A tyrosine in a loop of the target, the ascorbate-specific PTS system EIIA component from Bacillales, lay where CDR2 and CDR3 of a nanobody binder met. All structures described here, and all gains, losses and neutral effects, were computational estimates rather than measurements.

Target sequence: MSLEMLTEDKINVKEYVATWEEAIKVAAQPLLDQAYFNPSYVDAMIDSVYRHGPYIVIAPEIAIAHARPNGNVNKVGLSLLKLHRHIDFGEKSHYASLIFVFSAVDTHSHLDILQSLARILGDVTTVNRLMQSQNAAEIVSIIKGVEQR

Starting nanobody: DVQLVESGGGLVQPGGSLRLSCAASGFTFGLSDMGWFRQAPGKEREFIGAITFLGNNAYYADSEQGRFTISRDNSKNTLYLQMNSLRPEDTAVYYCAKTAPFNYNLESEDEYDYWGQGTLVTVSS

Predicted structure:
């Protein structure tokens, strides 16, 4: 049940984007449009990369953009931008084609969601299937199938 | 019963090397981000670096000068800190710590929920 919130309307599949900042903005847009958070939360995620480097790239191809909530998050949310051509996150060879955006109302209420996401993203077979996906419906089907096992 | 046990500390001469280990138990090591901190006598605990749960990305404090390398072996539930070119100012108690994956700020000690007891490193002639 934890990842059921990642619905088709929260997933964008694109060929590419120009910059890693744009990747975060595009990935966040469905949640922003539905008022999961204020625009300042998007700015906070981007600023976190400037301040701390691209630690949001947790493994080859996978980034999880998030920031500490500061009165700017209304709902726990998860969205995904899937790129056919990965985007580089700066001088180090940090890159991603799966860019998740995650928002939490506080620092502790989201552990179940993070554990579910970590389990899926720790499975190489599942990640490869996600990277080969052509559309949002396919991505939802993959995640739903893994969670039901 | 989360446990983090640091080892490998001791007395070393300036210019020497040490490898610290942190043995983990009581939780799923492969689903935790891990950090190294140190505290010199009379100083605040300072961040050295952190490594994500998948072990592909390690991040270091801005003050880090490339002498330290963080690694992990998820098959052995062990976190490592390789310290080279040690200096007297590296004398401190070294701590490992764990937090949930996808933490907000790996540099802040407040984000880490479990800590080891520490291992003392003394760099002196």
């Amino acid at each position: 049940m934890s990842l059921e919130m990642l619905t088709e309307d929260k997933i964008n599949v694109k060929e590419y984007v120009a910059t890693w900042e744009e990747a975060i903005k595009v990935a966040a847009q469905p949640l922003l449009d539905q008022a999961y958070f204020n625009p300042s939360y998007v700015d906070a995620m981007i600023d976190s990369v400037y301040r701390h480097g691209p630690y949001i790239v947790i493994a080859p191809e996978i980034a999880i953009a998030h920031a500490r909530p500061n009165g700017n998050v209304n709902k726990v949310g998860l969205s995904l931008l899937k790129l056919h051509r990965h985007i580089d996150f700066g001088e180090k060879s940090h890159y991603a084609s799966l860019i998740f955006v995650f928002s939490a109302v506080d620092t502790h209420s989201h552990l179940d969601i993070l554990q579910s996401l970590a389990r899926i993203l720790g499975d190489v077979t599942t990640v490869n299937r996600l990277m080969q996906s052509q559309n949002a419906a396919e991505i939802v089907s993959i995640i739903k199938g893994v969670e039901q096992r | 019963d989360v446990q983090l046990v640091e080892s490998g500390g001791g007395l070393v001469q300036p210019g020497g090397s040490l490898r610290l280990s942190c043995a983990a138990s009581g939780f799923t090591f492969g689903l935790s981000d891990m950090g190294w901190f140190r505290q010199a006598p009379g100083k605040e605990r300072e961040f050295i670096g952190a490594i994500t749960f998948l072990g592909n990305n390690a991040y270091y404090a801005d003050s880090e000068q490339g002498r330290f390398t963080i690694s992990r072996d998820n098959s052995k539930n062990t976190l490592y800190l390789q310290m080279n070119s040690l200096r007297p100012e590296d004398t401190a108690v070294y701590y490992c710590a764990k937090t949930a994956p996808f933490n907000y700020n790996l540099e802040s000690e407040d984000e880490y929920d479990y800590w080891g007891q520490g291992t003392l490193v003394t760099v002196s002639s």

Residues were numbered sequentially along each chain, without an antibody scheme. Initially, that tyrosine, target Y55, touched binder Y59, Y104 and L106, while nearby target I58 lay against CDR2.

## S32Y/N57T

The binder bearing S32Y/N57T was predicted to engage the target more tightly than the starting nanobody, and became the working design. In CDR2, T57 still touched target I58 but hydrogen-bonded to its backbone instead of that of V57. CDR1 position 32 had no stable contact before or after. Neither mutation could be credited alone.

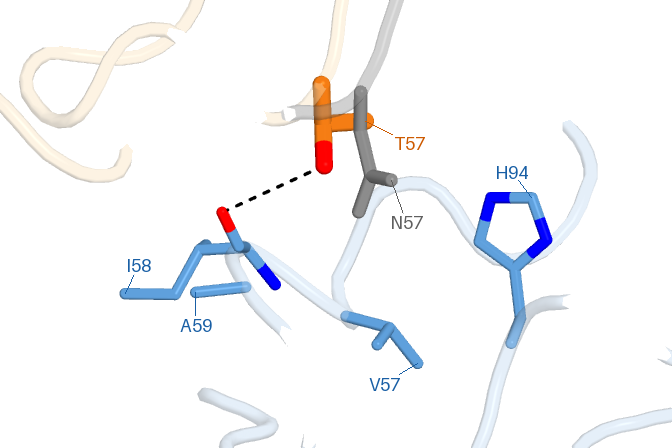
N57T, with the old side chain in gray, the new in orange, and target V57, I58, A59 and H94 in blue. Dashes in these pictures mark polar contacts in a single prediction; some don't hold up in repeat predictions, and the text doesn't count them.

## Y59F

When Y59F was assessed, its computed binding was weaker than the working design's. The CDR2 ring still rested on target P54 and Y55 and also reached H94, but its hydrogen bonds to the Y55 and V57 backbone disappeared. The tyrosine hydroxyl probably anchored it to this loop.

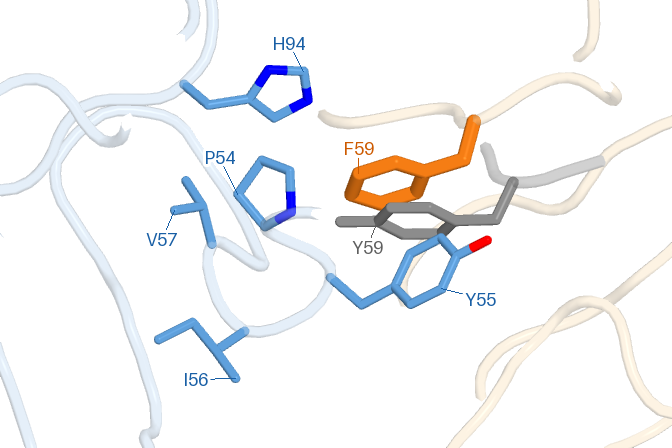
Y59F beside target P54, Y55, V57 and H94.

## L31W/Y104L

With L31W/Y104L in the binder, predicted affinity fell sharply. In CDR1, L31 had only grazed target Q115 and A118, whereas Y104 in CDR3 had lain against target H66, A67 and R68 and hydrogen-bonded to Y55 and R68. The variant could not be placed reliably, so contacts could not apportion the loss.

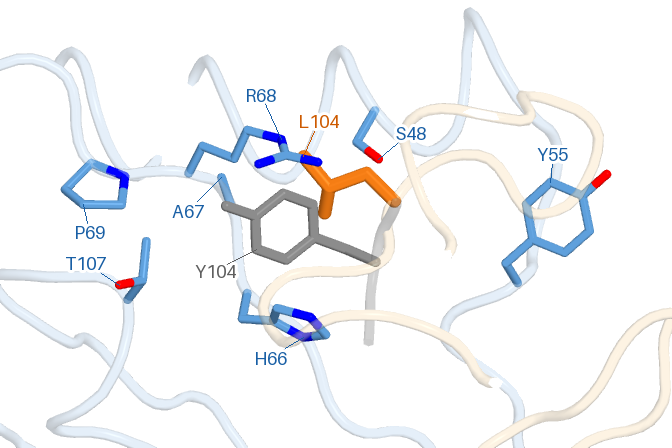
Y104L, from the double mutation, with target Y55, H66, A67 and R68.

## F102V/D110L

The F102V/D110L variant seemed, in the model, to bind less strongly than the working design. Binder F102 in CDR3 had contacted target I64 and L114; valine instead met the target's own F102 and formed a backbone hydrogen bond with T107. Binder position 110 made no lasting contact either way. Lost hydrophobic bulk was a plausible cause, though neither mutation was isolated.

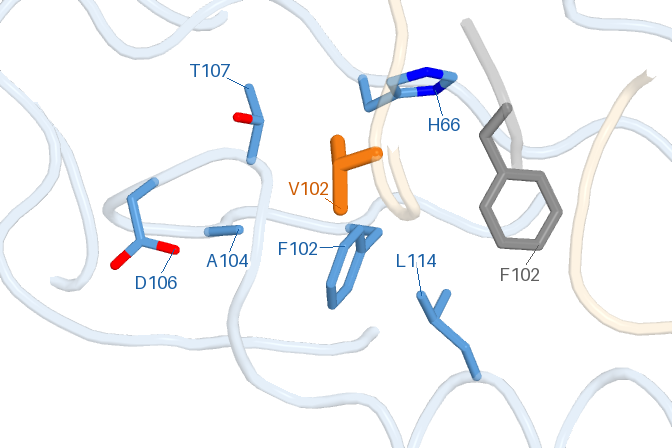
F102V, with the old binder laid onto the new pose, near target F102, T107 and L114.

## Y104L

The computed verdict on Y104L alone was improved binding, and it was carried forward. Leucine kept contact with target H66 and R68 but gave up the tyrosine's hydrogen bonds. Elsewhere, binder Y32 gained target L111, and binder F102 gained target R68 and P69, suggesting that the smaller residue let the loops settle differently. This result implicated L31W, alone or in combination, in the earlier loss.

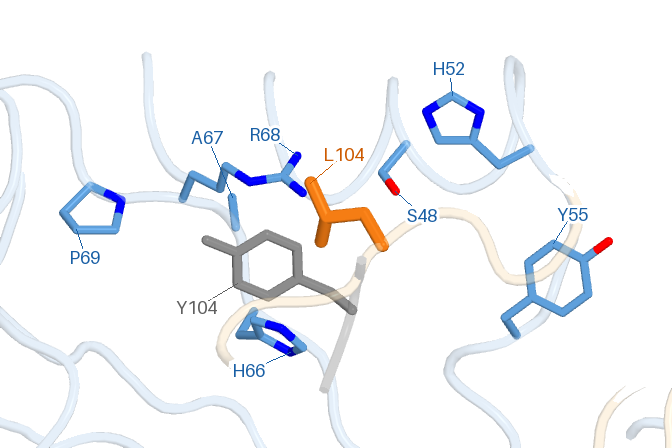
Y104L beside target Y55, H66, R68 and P69.

## F102M

The binder bearing F102M was predicted to engage the target about as tightly as the working design, which was retained. Methionine preserved contact with target P69 and H110, including the backbone hydrogen bond to H110, but lost R68, A104 and D106. A long hydrophobic side chain apparently sufficed in place of the ring.

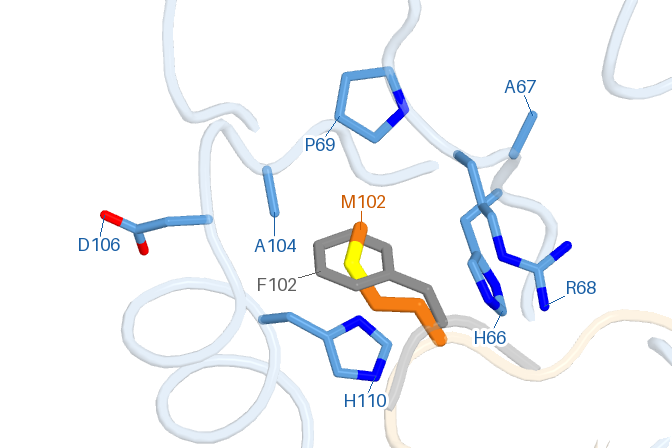
F102M among target R68, P69, A104, D106 and H110.

## T57I/Y59I

Assessed together, T57I/Y59I gave weaker predicted binding than the working design. Binder I57 lay along target V57, I58 and A59, while binder I59 kept only target Y55. Both CDR2 positions lost their hydrogen bonds to the target backbone, which isoleucine side chains cannot supply, and this probably contributed. Binder F53 and L104 also parted from target L114 and H66, respectively.

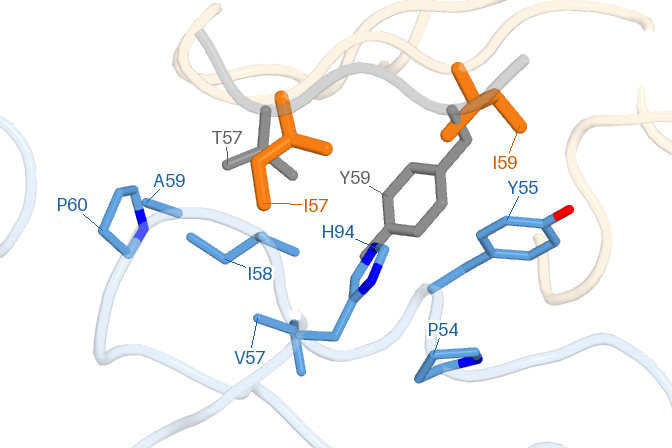
T57I/Y59I along target P54, Y55, V57, I58 and A59.

## E107R

When E107R was introduced into CDR3, predicted affinity held roughly level, and the mutation was not kept. Like glutamate, arginine hydrogen-bonded to target Y55, and it also leaned against that residue, while binder T57 lost its packing with target I58. The sign of the charge seemed to matter little here.

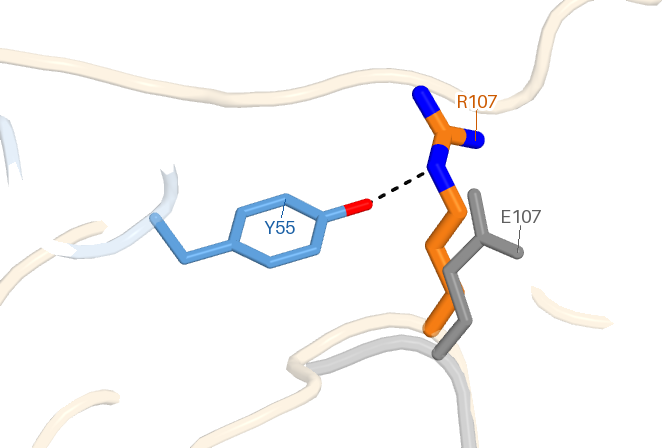
E107R next to target Y55.

## L54V

The L54V variant appeared, by computation, to bind far less strongly than the working design. In CDR2, L54 had reached a hydrophobic patch formed by target I58, A118 and L121. The shorter, β-branched valine may have fitted it poorly, although no dependable model of the complex emerged to confirm this.

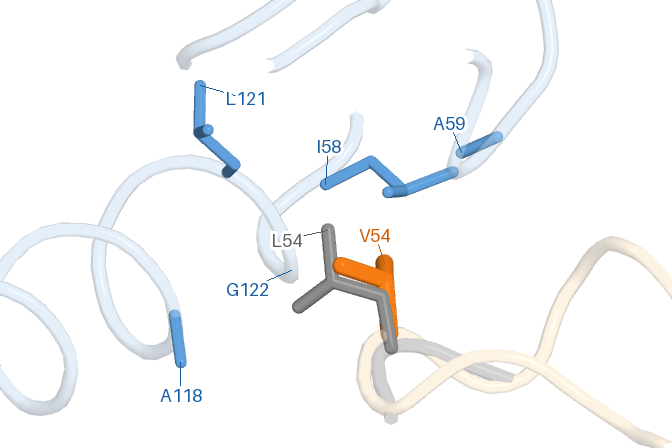
L54V with target I58, A118 and L121.

## T57N

For the reversion T57N, the predicted verdict was essentially unchanged binding, and threonine stayed. Asparagine hydrogen-bonded to the backbone of target V57 instead of I58 and A59, while resting against the latter pair. Either small polar residue apparently served. This hinted that S32Y had contributed to the first gain, although the background had since changed.

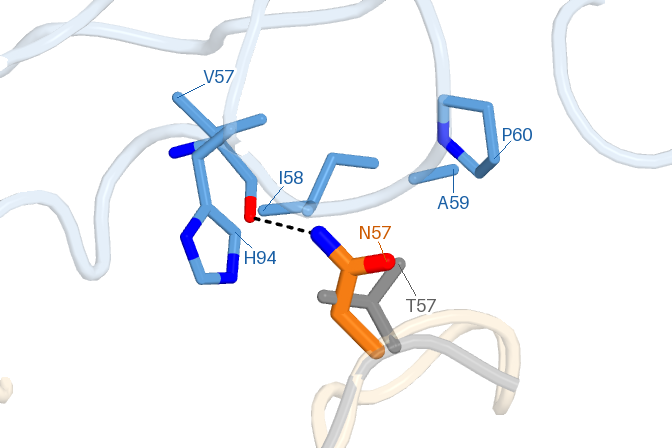
T57N beside target V57, I58 and A59.

## F102L/L106K

The binder bearing F102L/L106K in CDR3 was expected to engage the target about as tightly as the working design, and was set aside. Binder L102 kept target H110 and A104 and exchanged R68, P69 and D106 for H66 and target F102. Binder K106 lay against target Y55 as leucine had, perhaps through its aliphatic stem. Binder Y32, F53 and T57 each lost some packing, without evident net cost.

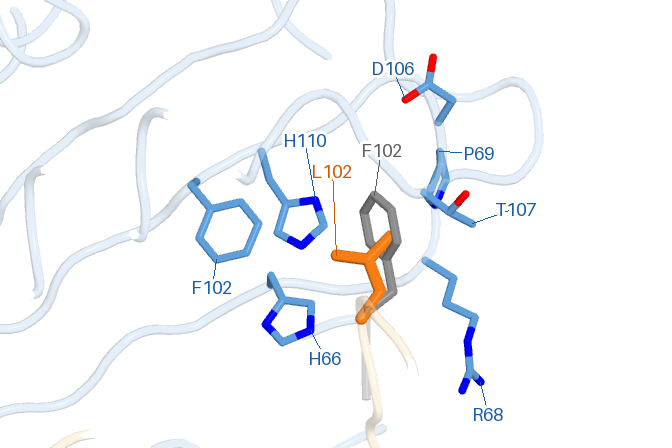
F102L among target H66, R68, P69, F102 and H110.

## L31Y

On assessment, L31Y gave much weaker modelled binding than the working design. Leucine had sat against target L114 and Q115, whereas tyrosine met R119 and the binder shifted. Binder Y32 traded target L111 for a hydrogen bond to Q115, binder F53 left target I64 and L114, and binder F102 moved onto target I58 and I64. Together with the L31W-containing variant, this suggested that a large aromatic residue fitted poorly against the helix.

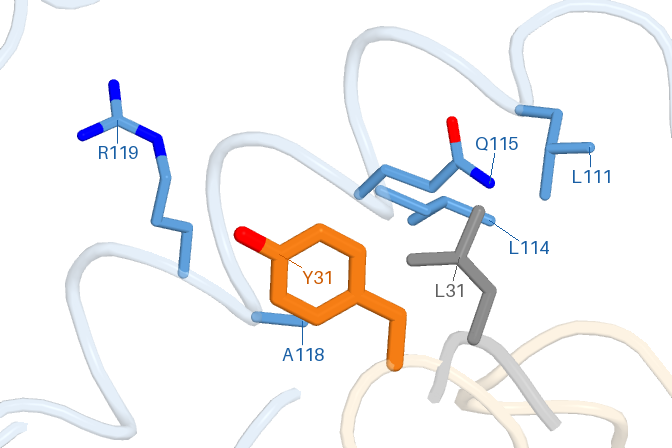
L31Y near target L114, Q115 and R119.

## F102G

With F102G in the binder, predicted affinity dropped steeply, and no trustworthy arrangement of the complex was obtained. Glycine removed the side chain that had lain among target R68, P69, A104, D106 and H110, and may also have loosened CDR3. A need for hydrophobic bulk would fit both this loss and the valine, methionine and leucine variants.

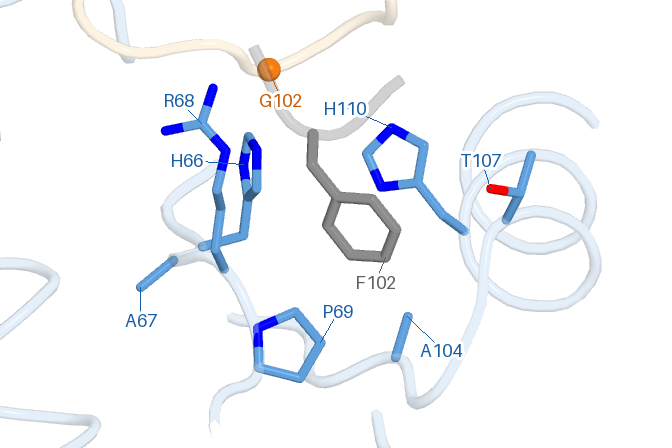
F102G, laid onto the earlier design's pose, with target R68, P69, A104 and H110.

## N56L

The N56L variant seemed, in the prediction, to bind far more strongly than the working design, and replaced it. In CDR2, N56 had made no persistent contact, whereas leucine rested on target A59. Covering that nonpolar surface probably helped, although this modest contact did not fully explain so large a gain. Binder T57 meanwhile lost both its hydrogen bond and its packing with target I58.

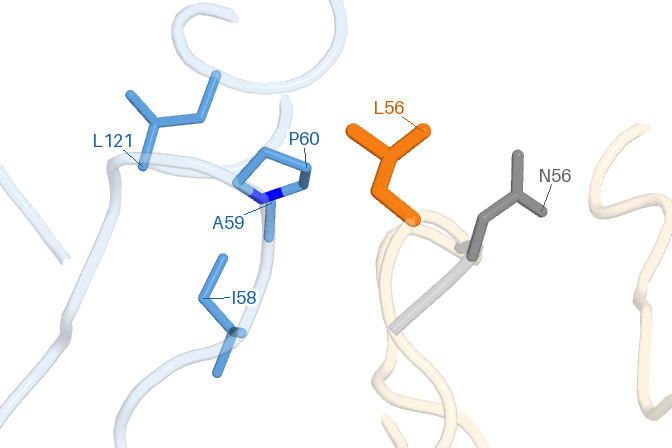
N56L beside target I58, A59, P60 and L121.

## L54T

The computed verdict on L54T was reduced binding, so leucine remained. Threonine hydrogen-bonded to the backbone of target I58 and touched A59, but gave up the hydrophobic contacts with I58, A118 and L121. As with valine, a short, β-branched side chain seemed unable to span the patch.

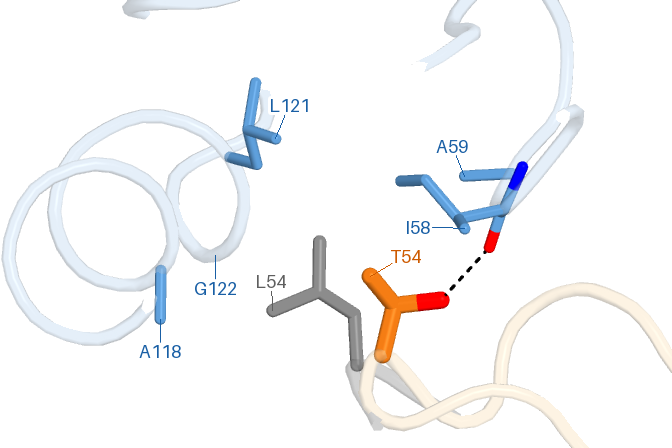
L54T with target I58, A59, A118 and L121.

## The resulting interface

The best design overall carried S32Y/N56L/N57T/Y104L. Its interface was modelled with confidence, and its predicted binding was far stronger than that of the starting nanobody.

Final sequence: DVQLVESGGGLVQPGGSLRLSCAASGFTFGLYDMGWFRQAPGKEREFIGAITFLGLTAYYADSEQGRFTISRDNSKNTLYLQMNSLRPEDTAVYYCAKTAPFNLNLESEDEYDYWGQGTLVTVSS

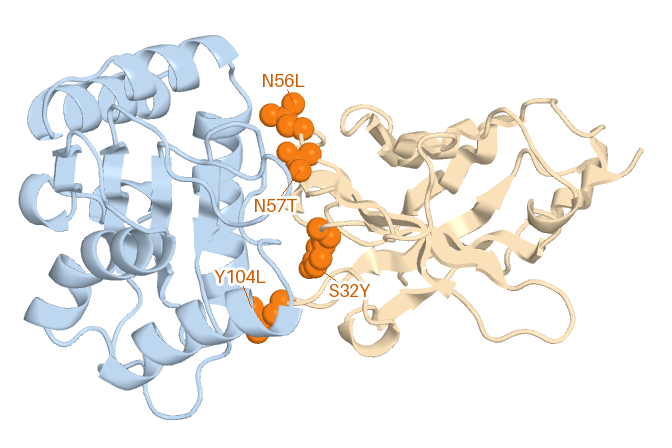
The final complex, with the target in pale blue, the binder in pale orange, and side chains that differ from the start as orange spheres.

The predictions favored a CDR2 that combined hydrogen bonds to the target's loop backbone with hydrophobic cover around it. In the binder, this meant tyrosine at 59, a small polar residue at 57, leucine at 56 against target A59, and leucine at 54 reaching target I58, A118 and L121. They also favored leucine at binder position 31 against the helix, a sizeable hydrophobic residue at 102 near target H110, and leucine over tyrosine at 104 beside target H66 and R68. Binder T52, F53, N105 and E111, the last in a salt bridge with target R68, also lined the interface but were never varied.

Charge reversal at binder position 107 was tolerated. The predictions argued against large aromatic residues at 31, short β-branched residues at 54, loss of the hydroxyl at 59 and removal of the side chain at 102.